A methionine, flexible and greasy, sat next to a histidine at one edge of the binding site on KLLA0F16731p, a Kluyveromyces protein. Beside them ran a helix bearing both hydrophobic and polar side chains, with a charged loop nearby. Nothing was tested at the bench: all structures and changes in binding described here were computed.

Target sequence: MTTSTADKMLKTLFVSLLDKNDRPLLVHAMDTESSQLEIKYNVLSNLALDYFGETTKGNMDAPPFYLFEMHEIVVYGEYLGQKGLKIVIGFNMREDDAIVPFFQKVKLYYLKSVINPFNDDWINQIRHKLDTLQLD

Starting binder, a 74-residue minibinder: QSRPPRHALRLIRILIEAFKRLSEKGGNRKRAEILYRILEKLVERYQRRPSRGSLKSYKEFIVEIFEVLDAARN

Backbone model:
């Protein structure tokens, strides 16, 4: 008997923000049990930069864009608001529609953090919000 | 068709820095040295590939790096 879809749940593995100069502002692993995973997520975030150029040029789909899959990590990307800022999120499975709310939450966290005039370290504030985010 | 990756050498520098941080934090200096030598060989092999400018070849290189990282967990 085949298992239902409820036995495999969509999980967020990492969230990355990259600026218009392709510098990583944040690479946040949702699960910190393995230091090798942190390295992999940094590598995948850097790889996403090359796929952004390829995908957005010829892609007819609405953002967030599917970028690639590697070693059971499915990576999507979206430009945030202004030119060059990029959101990259890795998931455990491909779900083109179900991943959309995750991007909306990350965009909201970014916008709330950068417009706060009392926030001297907005990246850490975003990191904290990601630590408390329940993504399913 | 794909464009050549612009940041392959930048990727290698990112990996080296990450390994240094993890070895210092975890006290696995000997293991980090072994991983660094393996990485150095992978970079040399990638740079010699006739197709090293393609995105496909770059992905294959990254898969090799991930396999090394997985093996190093033990």
């Amino acid at each position: 008997m085949t298992t239902s879809t409820a036995d495999k749940m969509l999980k967020t593995l990492f969230v990355s923000l990259l600026d218009k100069n392709d510098r990583p502002l944040l690479v946040h692993a949702m699960d910190t049990e393995s230091s090798q995973l942190e390295i992999k997520y940094n590598v995948l975030s850097n790889l996403a930069l090359d796929y952004f150029g390829e995908t957005t040029k010829g892609n007819m789909d609405a953002p967030p864009f599917y970028l690639f899959e590697m070693h059971e990590i499915v990576v999507y990307g979206e430009y945030l608001g202004q030119k060059g800022l990029k959101i990259v999120i890795g998931f455990n499975m491909r779900e083109d529609d179900a991943i959309v709310p995750f991007f909306q939450k990350v965009k909201l966290y970014y916008l709330k953090s950068v417009i706060n005039p009392f926030n001297d370290d907005w990246i850490n504030q975003i990191r904290h919000k990601l630590d408390t985010l329940q993504l399913d | 068709q794909s464009r050549p990756p612009r940041h392959a050498l930048r990727l290698i520098r990112i990996l080296i820095e990450a390994f240094k941080r993890l070895s210092e934090k975890g006290g696995n200096r000997k293991r980090a040295e072994i991983l660094y030598r393996i990485l150095e060989k992978l970079v040399e092999r990638y740079q010699r590939r006739p197709s090293r400018g393609s995105l496909k070849s770059y992905k294959e290189f990254i898969v090799e790096i991930f396999e090394v990282l997985d093996a190093a967990r033990n």

The binder faced the target with its first and third helices. Each mutant was made from the best design so far, called the template, and compared with it.

## Mutant 1: Q1F, R6Y, R10I

The binder's Gln1 had no steady contact. Its Arg6 formed a salt bridge with target Asp22 and a backbone hydrogen bond to Asp50, while its Arg10 lay against Asp22 and hydrogen-bonded to that residue's backbone. Frankly, the prediction looked like a step backward. No reliable pose emerged. Removing positive charge beside aspartates may have hurt, but the substitutions could not be judged separately.

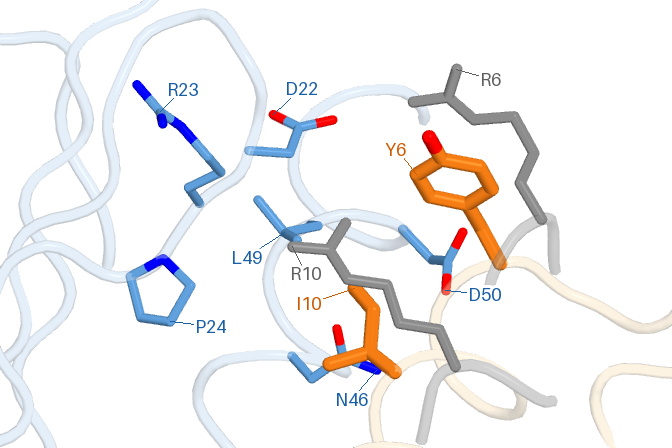
R6Y and R10I overlaid on the template's pose near target Asp22 and Asp50, with old side chains gray, new ones orange and target residues blue. Here and below, any dashes link polar atoms that lie close in one sampled model; some don't hold up in repeat predictions, and the text doesn't count them.

## Mutant 2: E67Y, L69Q

Binder Glu67 only grazed target His71, and binder Leu69 rested on target Ile39. Compared with the template, this mutant showed a loss of predicted affinity, and its placement was uncertain. Polar glutamine would be a poor partner for isoleucine, though the tyrosine could also have been responsible.

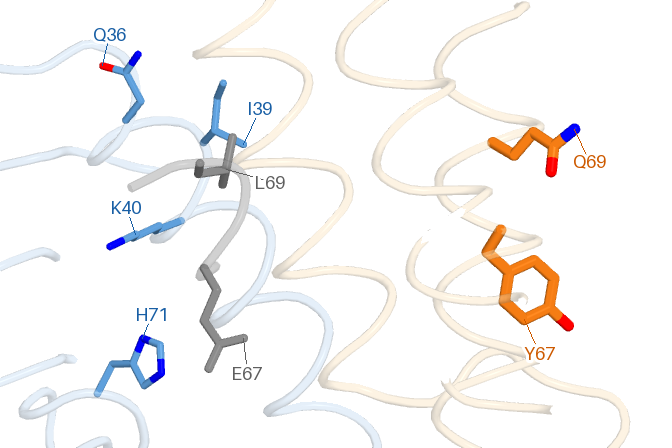
E67Y and L69Q overlaid on the template's pose, with target Ile39, Lys40 and His71.

## Mutant 3: L15A, R31K, A72V

None of the binder's Leu15, Arg31 and Ala72 touched the target consistently. Predicted affinity fell into the compromised class, with no dependable pose. The contacts did not explain this, although shrinking Leu15 might have loosened the binder's own core.

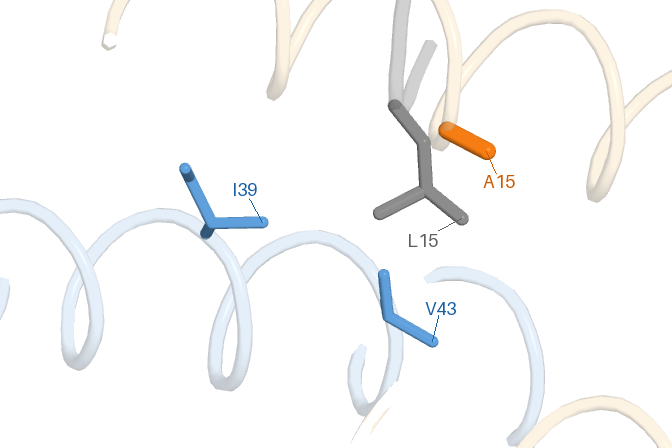
L15A near target Ile39 and Val43.

## Mutant 4: R6P

This substitution removed the binder arginine that engaged target Asp22 and Asp50. It seemed to leave predicted affinity about where it was. Pro6 made no lasting contact, so the arginine's interactions were probably dispensable, perhaps because exposed salt bridges compete with water. The template was kept.

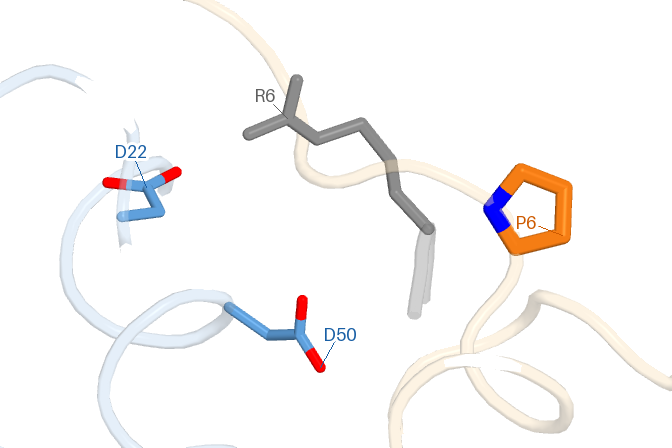
R6P with target Asp22 and Asp50.

## Mutant 5: R48Q

Arg48, in the binder's second helix, had no regular partner on the target. With glutamine there, affinity was expected to decrease. The mutant could not be placed with confidence, and the contacts offered no reason why.

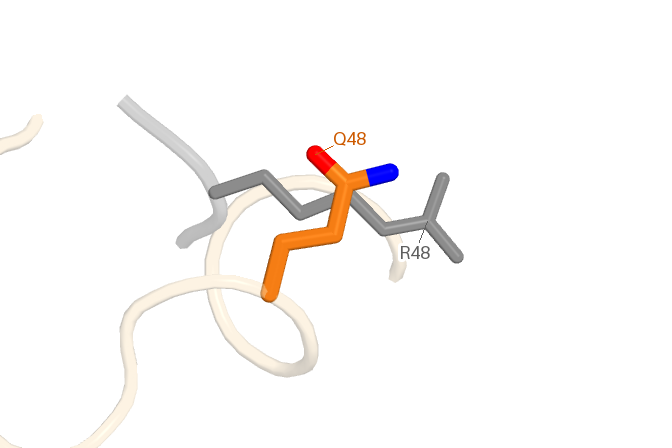
R48Q overlaid on the template's pose, with no target residue near enough to draw.

## Mutant 6: E67F

Here binder Glu67, which brushed target His71, was changed alone. In the model, this was a setback, leaving the pose unresolved. Both mutants with an aromatic ring here had fared worse, suggesting that this rim position preferred glutamate, though so faint a contact hardly explained it.

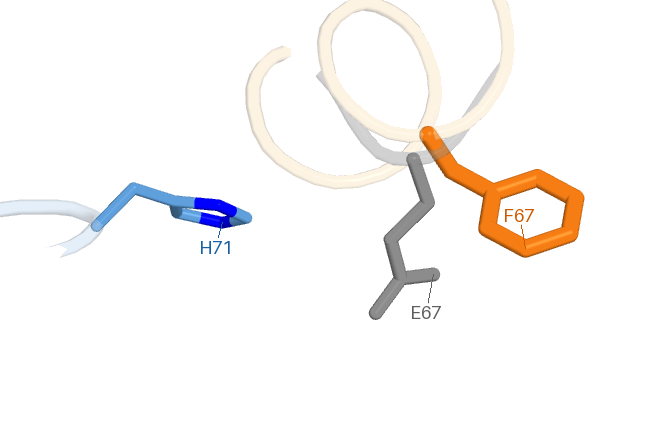
E67F beside target His71.

## Mutant 7: H7Y, L55F, D70E

Binder His7 lightly touched target Asp22, Asn46 and Asp50. Binder Leu55 leaned on target Tyr51, and binder Asp70 paired with target Lys40. Relative to the template, the mutant lost computed affinity and had no convincing pose. Every new side chain was larger, so crowding was plausible, but no single culprit could be named.

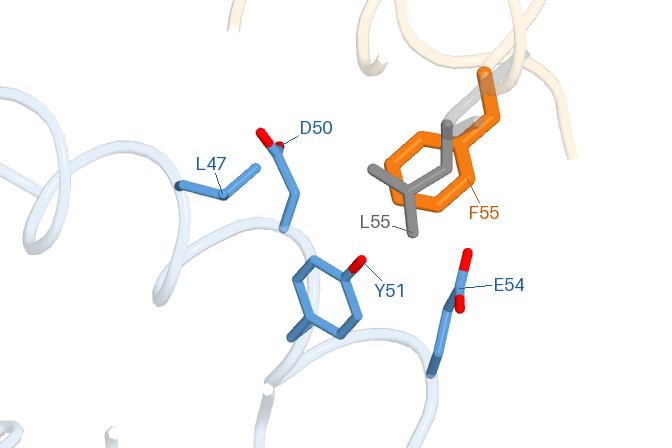
L55F among target Leu47, Asp50, Tyr51 and Glu54.

## Mutant 8: V63K, F66L

Binder Val63 touched target Met70, while binder Phe66 nestled among target Lys40, Val43, Leu44, Met70 and His71. Predicted affinity was classed as essentially unaltered. Lys63 still lay against the methionine, Leu66 reached the same neighbors as the ring had, and binder Asp70 gained a hydrogen bond to target His71. The pocket apparently did not require an aromatic side chain. The template stayed as it was.

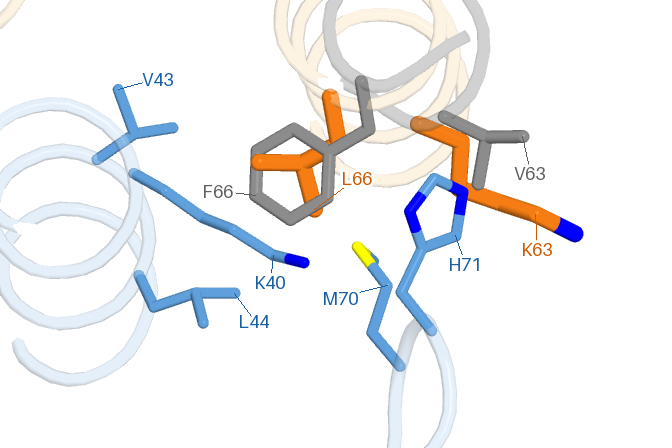
V63K and F66L against target Val43, Leu44, Met70 and His71.

## Mutant 9: H7R, V63K, F66L

The same pair, at the binder positions contacting target Met70 and its pocket, was joined by a substitution of binder His7, which skimmed target Asp22, Asn46 and Asp50. It appeared that this left predicted affinity far higher.

Arg7 packed against target Asp50 and formed a salt bridge with it. Lys63 and Leu66 kept their places, apart from losing the contact with target Leu44. Binder Leu11 now reached target Asn46, Ile14 reached Pro24, and Ile65 reached Val43. Binder Arg10 was now also paired with target Asp50, touching Leu49 and hydrogen-bonding to the Asn46 backbone.

Because the pair alone had been neutral, H7R made the difference in this background. Arginine is longer than histidine and dependably positive, which probably let it anchor the first helix on the aspartate. All three substitutions entered the template.

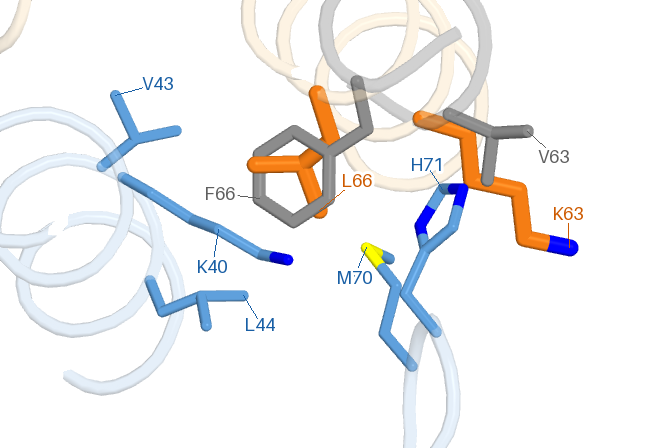
V63K and F66L with target Lys40, Val43, Met70 and His71.

## Mutant 10: R10Y

Binder Arg10 bridged to target Asp50, lay on Leu49 and bonded to the backbone of Asn46. With tyrosine in its place, modelled affinity was set to drop sharply. No trustworthy pose remained. This lone substitution suggested that the spot needed arginine's charge and flexible reach, neither of which tyrosine supplies.

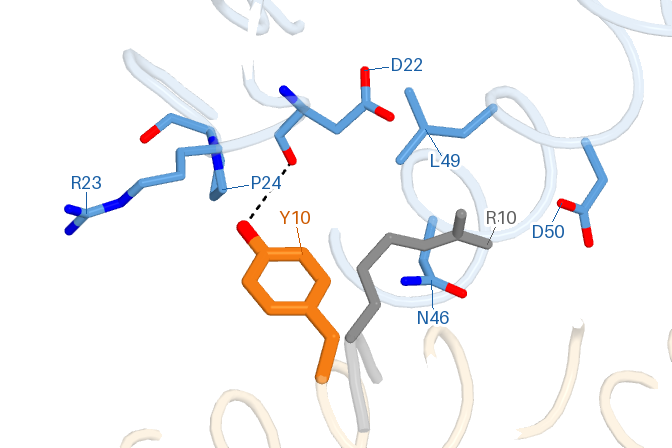
R10Y near target Asn46, Leu49 and Asp50.

## Mutant 11: L22I, L69I

Binder Leu22 touched target Ser35, and binder Leu69 lay across target Ile39 and Lys40. On the prediction, this mutant looked like a real improvement. Ile22 added a contact with target Ile39, while Ile69 kept the leucine's partners. Binder Ala18 also met target Asn42, and binder Asp70 hydrogen-bonded to target His71. Shifting the side-chain branch toward the backbone may have tightened the fit around Ile39, though neither substitution was tried alone. Both were carried forward.

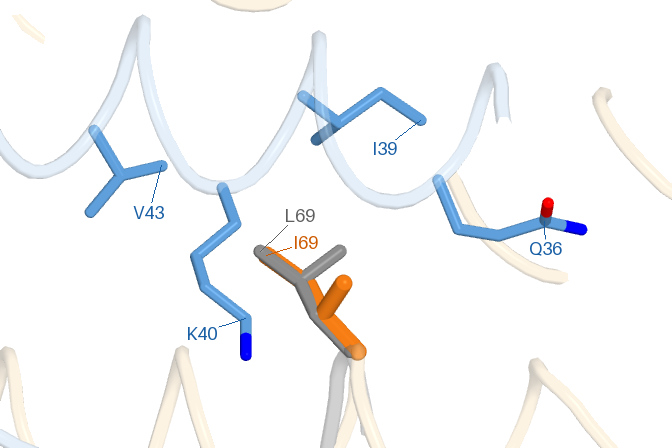
L69I beside target Gln36, Ile39 and Lys40.

## Mutant 12: R10Y, I14A, Y58R

All three binder residues met target Asn46. Arg10 hydrogen-bonded to it while engaging Leu49 and Asp50, Ile14 covered it along with Pro24 and Asn42, and Tyr58 hydrogen-bonded to it while resting on Leu47. Against the template, the mutant showed a large loss of predicted affinity, and its pose was unreliable. R10Y had already been very costly alone, so little could be learned about the others.

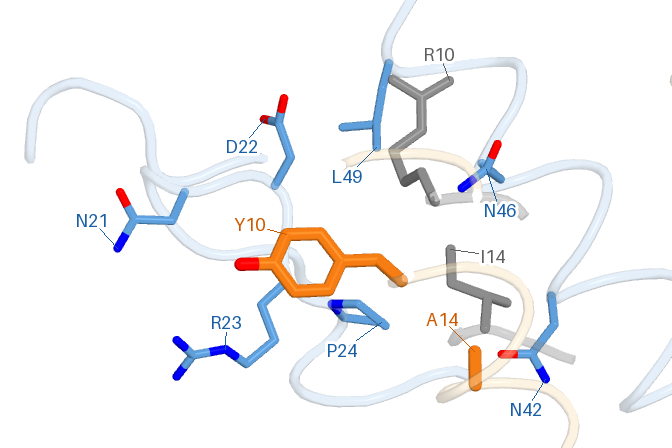
R10Y and I14A with target Pro24, Asn42, Asn46 and Leu49.

## Mutant 13: R10S, L11F, A18T

Binder Arg10 held target Asn46, Leu49 and Asp50, while binder Leu11 touched target Asn46 and binder Ala18 touched target Asn42. Computed affinity counted as severely compromised, with no well-defined pose. Short, neutral serine could not replace the salt bridge, and the bulkier residues at 11 and 18 may have added strain.

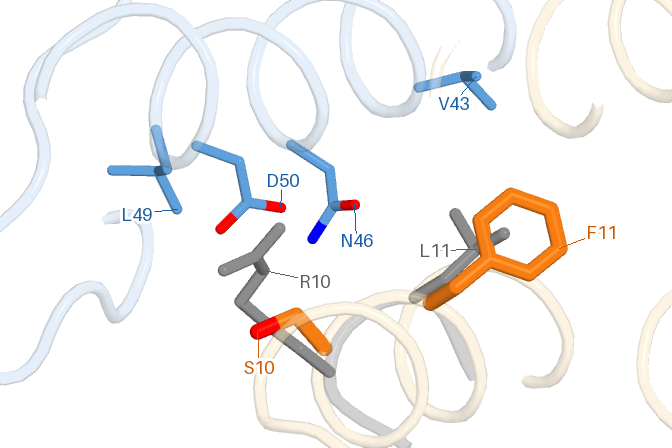
R10S and L11F near target Val43, Asn46 and Asp50.

## Mutant 14: R10L, L66N

These substitutions replaced the binder arginine paired with target Asp50 and the binder leucine seated among target Lys40, Val43, Leu44, Met70 and His71. They seemed to leave predicted affinity much lower, and the model could not settle on a placement. Either mismatch might have sufficed: a hydrocarbon facing an acid, or an amide in a largely greasy pocket.

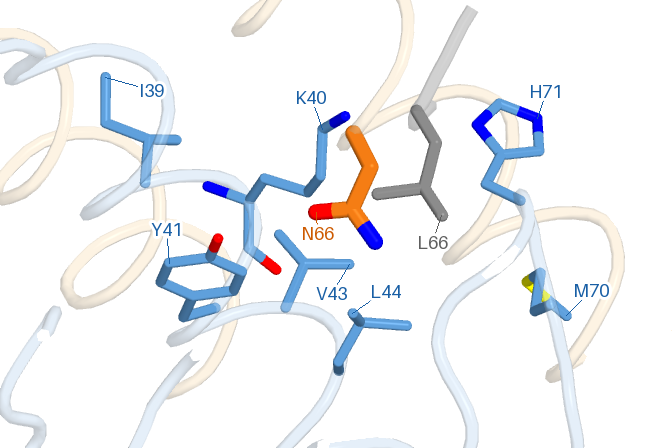
L66N overlaid on the template's pose, among target Val43, Leu44, Met70 and His71.

## Mutant 15: Y58R

Binder Tyr58, hydrogen-bonded to target Asn46 and resting on target Leu47, was now changed by itself. Given this substitution, affinity was predicted to decrease steeply. The pose became uncertain. Tyrosine probably suited this boundary by offering a ring to the leucine and a hydroxyl to the asparagine. Arginine was evidently no substitute, even with target Asp50 nearby.

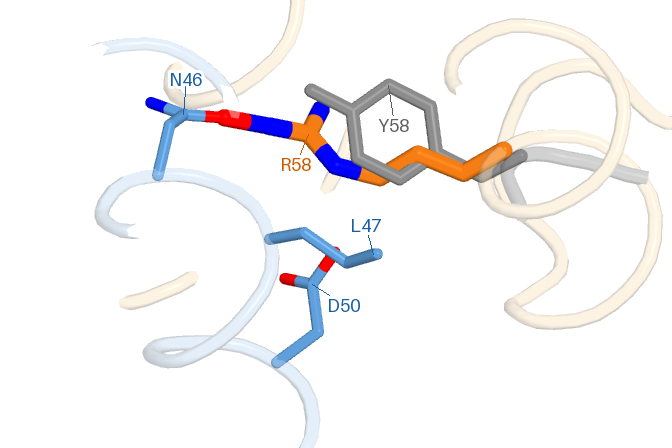
Y58R with target Asn46, Leu47 and Asp50.

## Mutant 16: L11I, F19A

Binder Leu11 touched target Asn46, and binder Phe19 lay on target Ile39. Plainly put, the computed result was a long step backward. Ile11 kept its contact, but Ala19 made none that lasted. Binder Ala18 shifted from target Asn42 to Ile39, and binder Ile14 lost target Pro24. Binder Arg10 packed on target Asn46 but lost its hydrogen bond to that residue's backbone. The first helix seemed to have slipped, whether from the missing ring, the new branching or both.

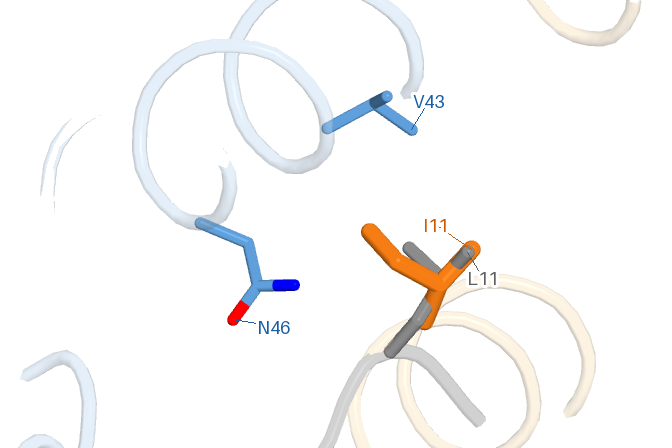
L11I beside target Val43 and Asn46.

## Mutant 17: R31I, L66K, A72M

Binder Arg31 and Ala72 just reached target Gln36, whereas binder Leu66 filled the pocket by target Val43 and Met70. Next to the template, this mutant showed a heavy loss of modelled affinity and no credible pose. Burying a lysine close to target Lys40 was the likeliest problem, though it was not tested separately.

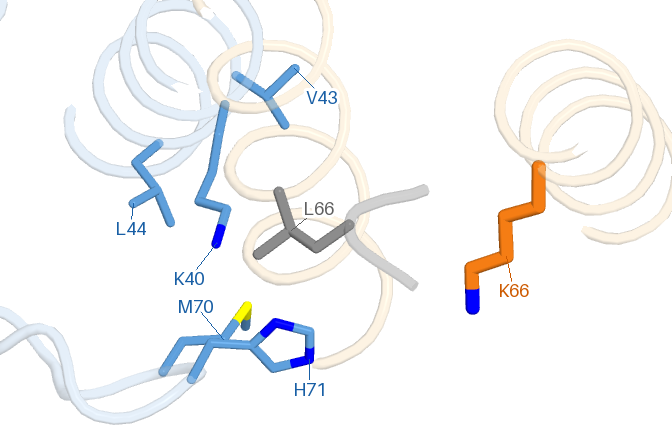
L66K overlaid on the template's pose, among target Lys40, Val43, Leu44 and Met70.

## Mutant 18: E17F

Glu17, on the binder's first helix, had no steady contact with the target. Predicted affinity landed in the improved class. Phe17 spread over target Pro24, Leu25 and Val27, where the loop runs into a strand. Binder Arg10 added packing on target Asn46 and binder Asp70 on target Lys40, while binder Arg21 lost a salt bridge with target Glu38. Covering a nonpolar patch that glutamate had left unused probably outweighed that loss. The substitution was kept.

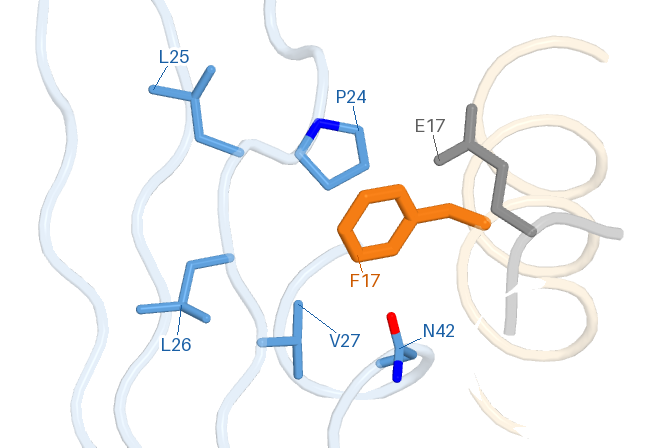
E17F with target Pro24, Leu25 and Val27.

## The resulting design

Mutant 18 was the best overall, carrying H7R, E17F, L22I, V63K, F66L and L69I. It had a confidently modelled interface and was predicted to bind far better than the starting design.

Final sequence: QSRPPRRALRLIRILIFAFKRISEKGGNRKRAEILYRILEKLVERYQRRPSRGSLKSYKEFIKEILEVIDAARN

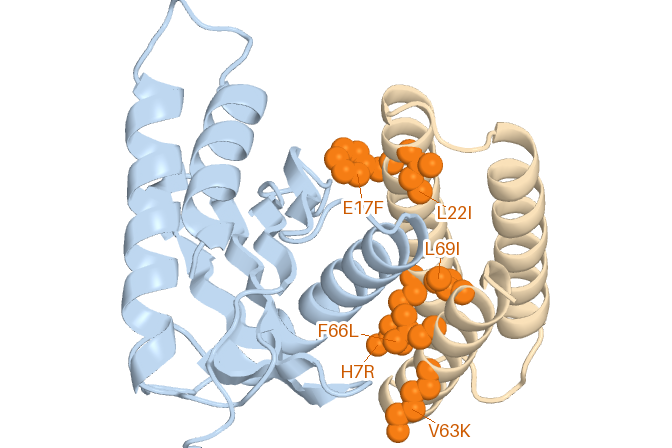
The final complex, with the target pale blue, the binder pale orange and side chains that differ from the start as orange spheres.

## What the target wanted

The predictions favored arginines at binder positions 7 and 10, both paired with target Asp50, and tyrosine at binder position 58, spanning target Asn46 and Leu47. Around this polar center they favored hydrophobic cover: phenylalanine at binder position 17 over target Pro24, Leu25 and Val27, and leucine or phenylalanine at 66 in the pocket by target Val43 and Met70. With less certainty, they favored binder Phe19, Ile22 and Ile69 around target Ile39. Binder positions 6 and 63 appeared more forgiving.

The predictions argued against replacing binder Arg10 or Tyr58, against an aromatic ring at 67 and, more tentatively, against polar or charged residues at 66. Even binder residues away from the interface, such as Arg48, could not be assumed free to change.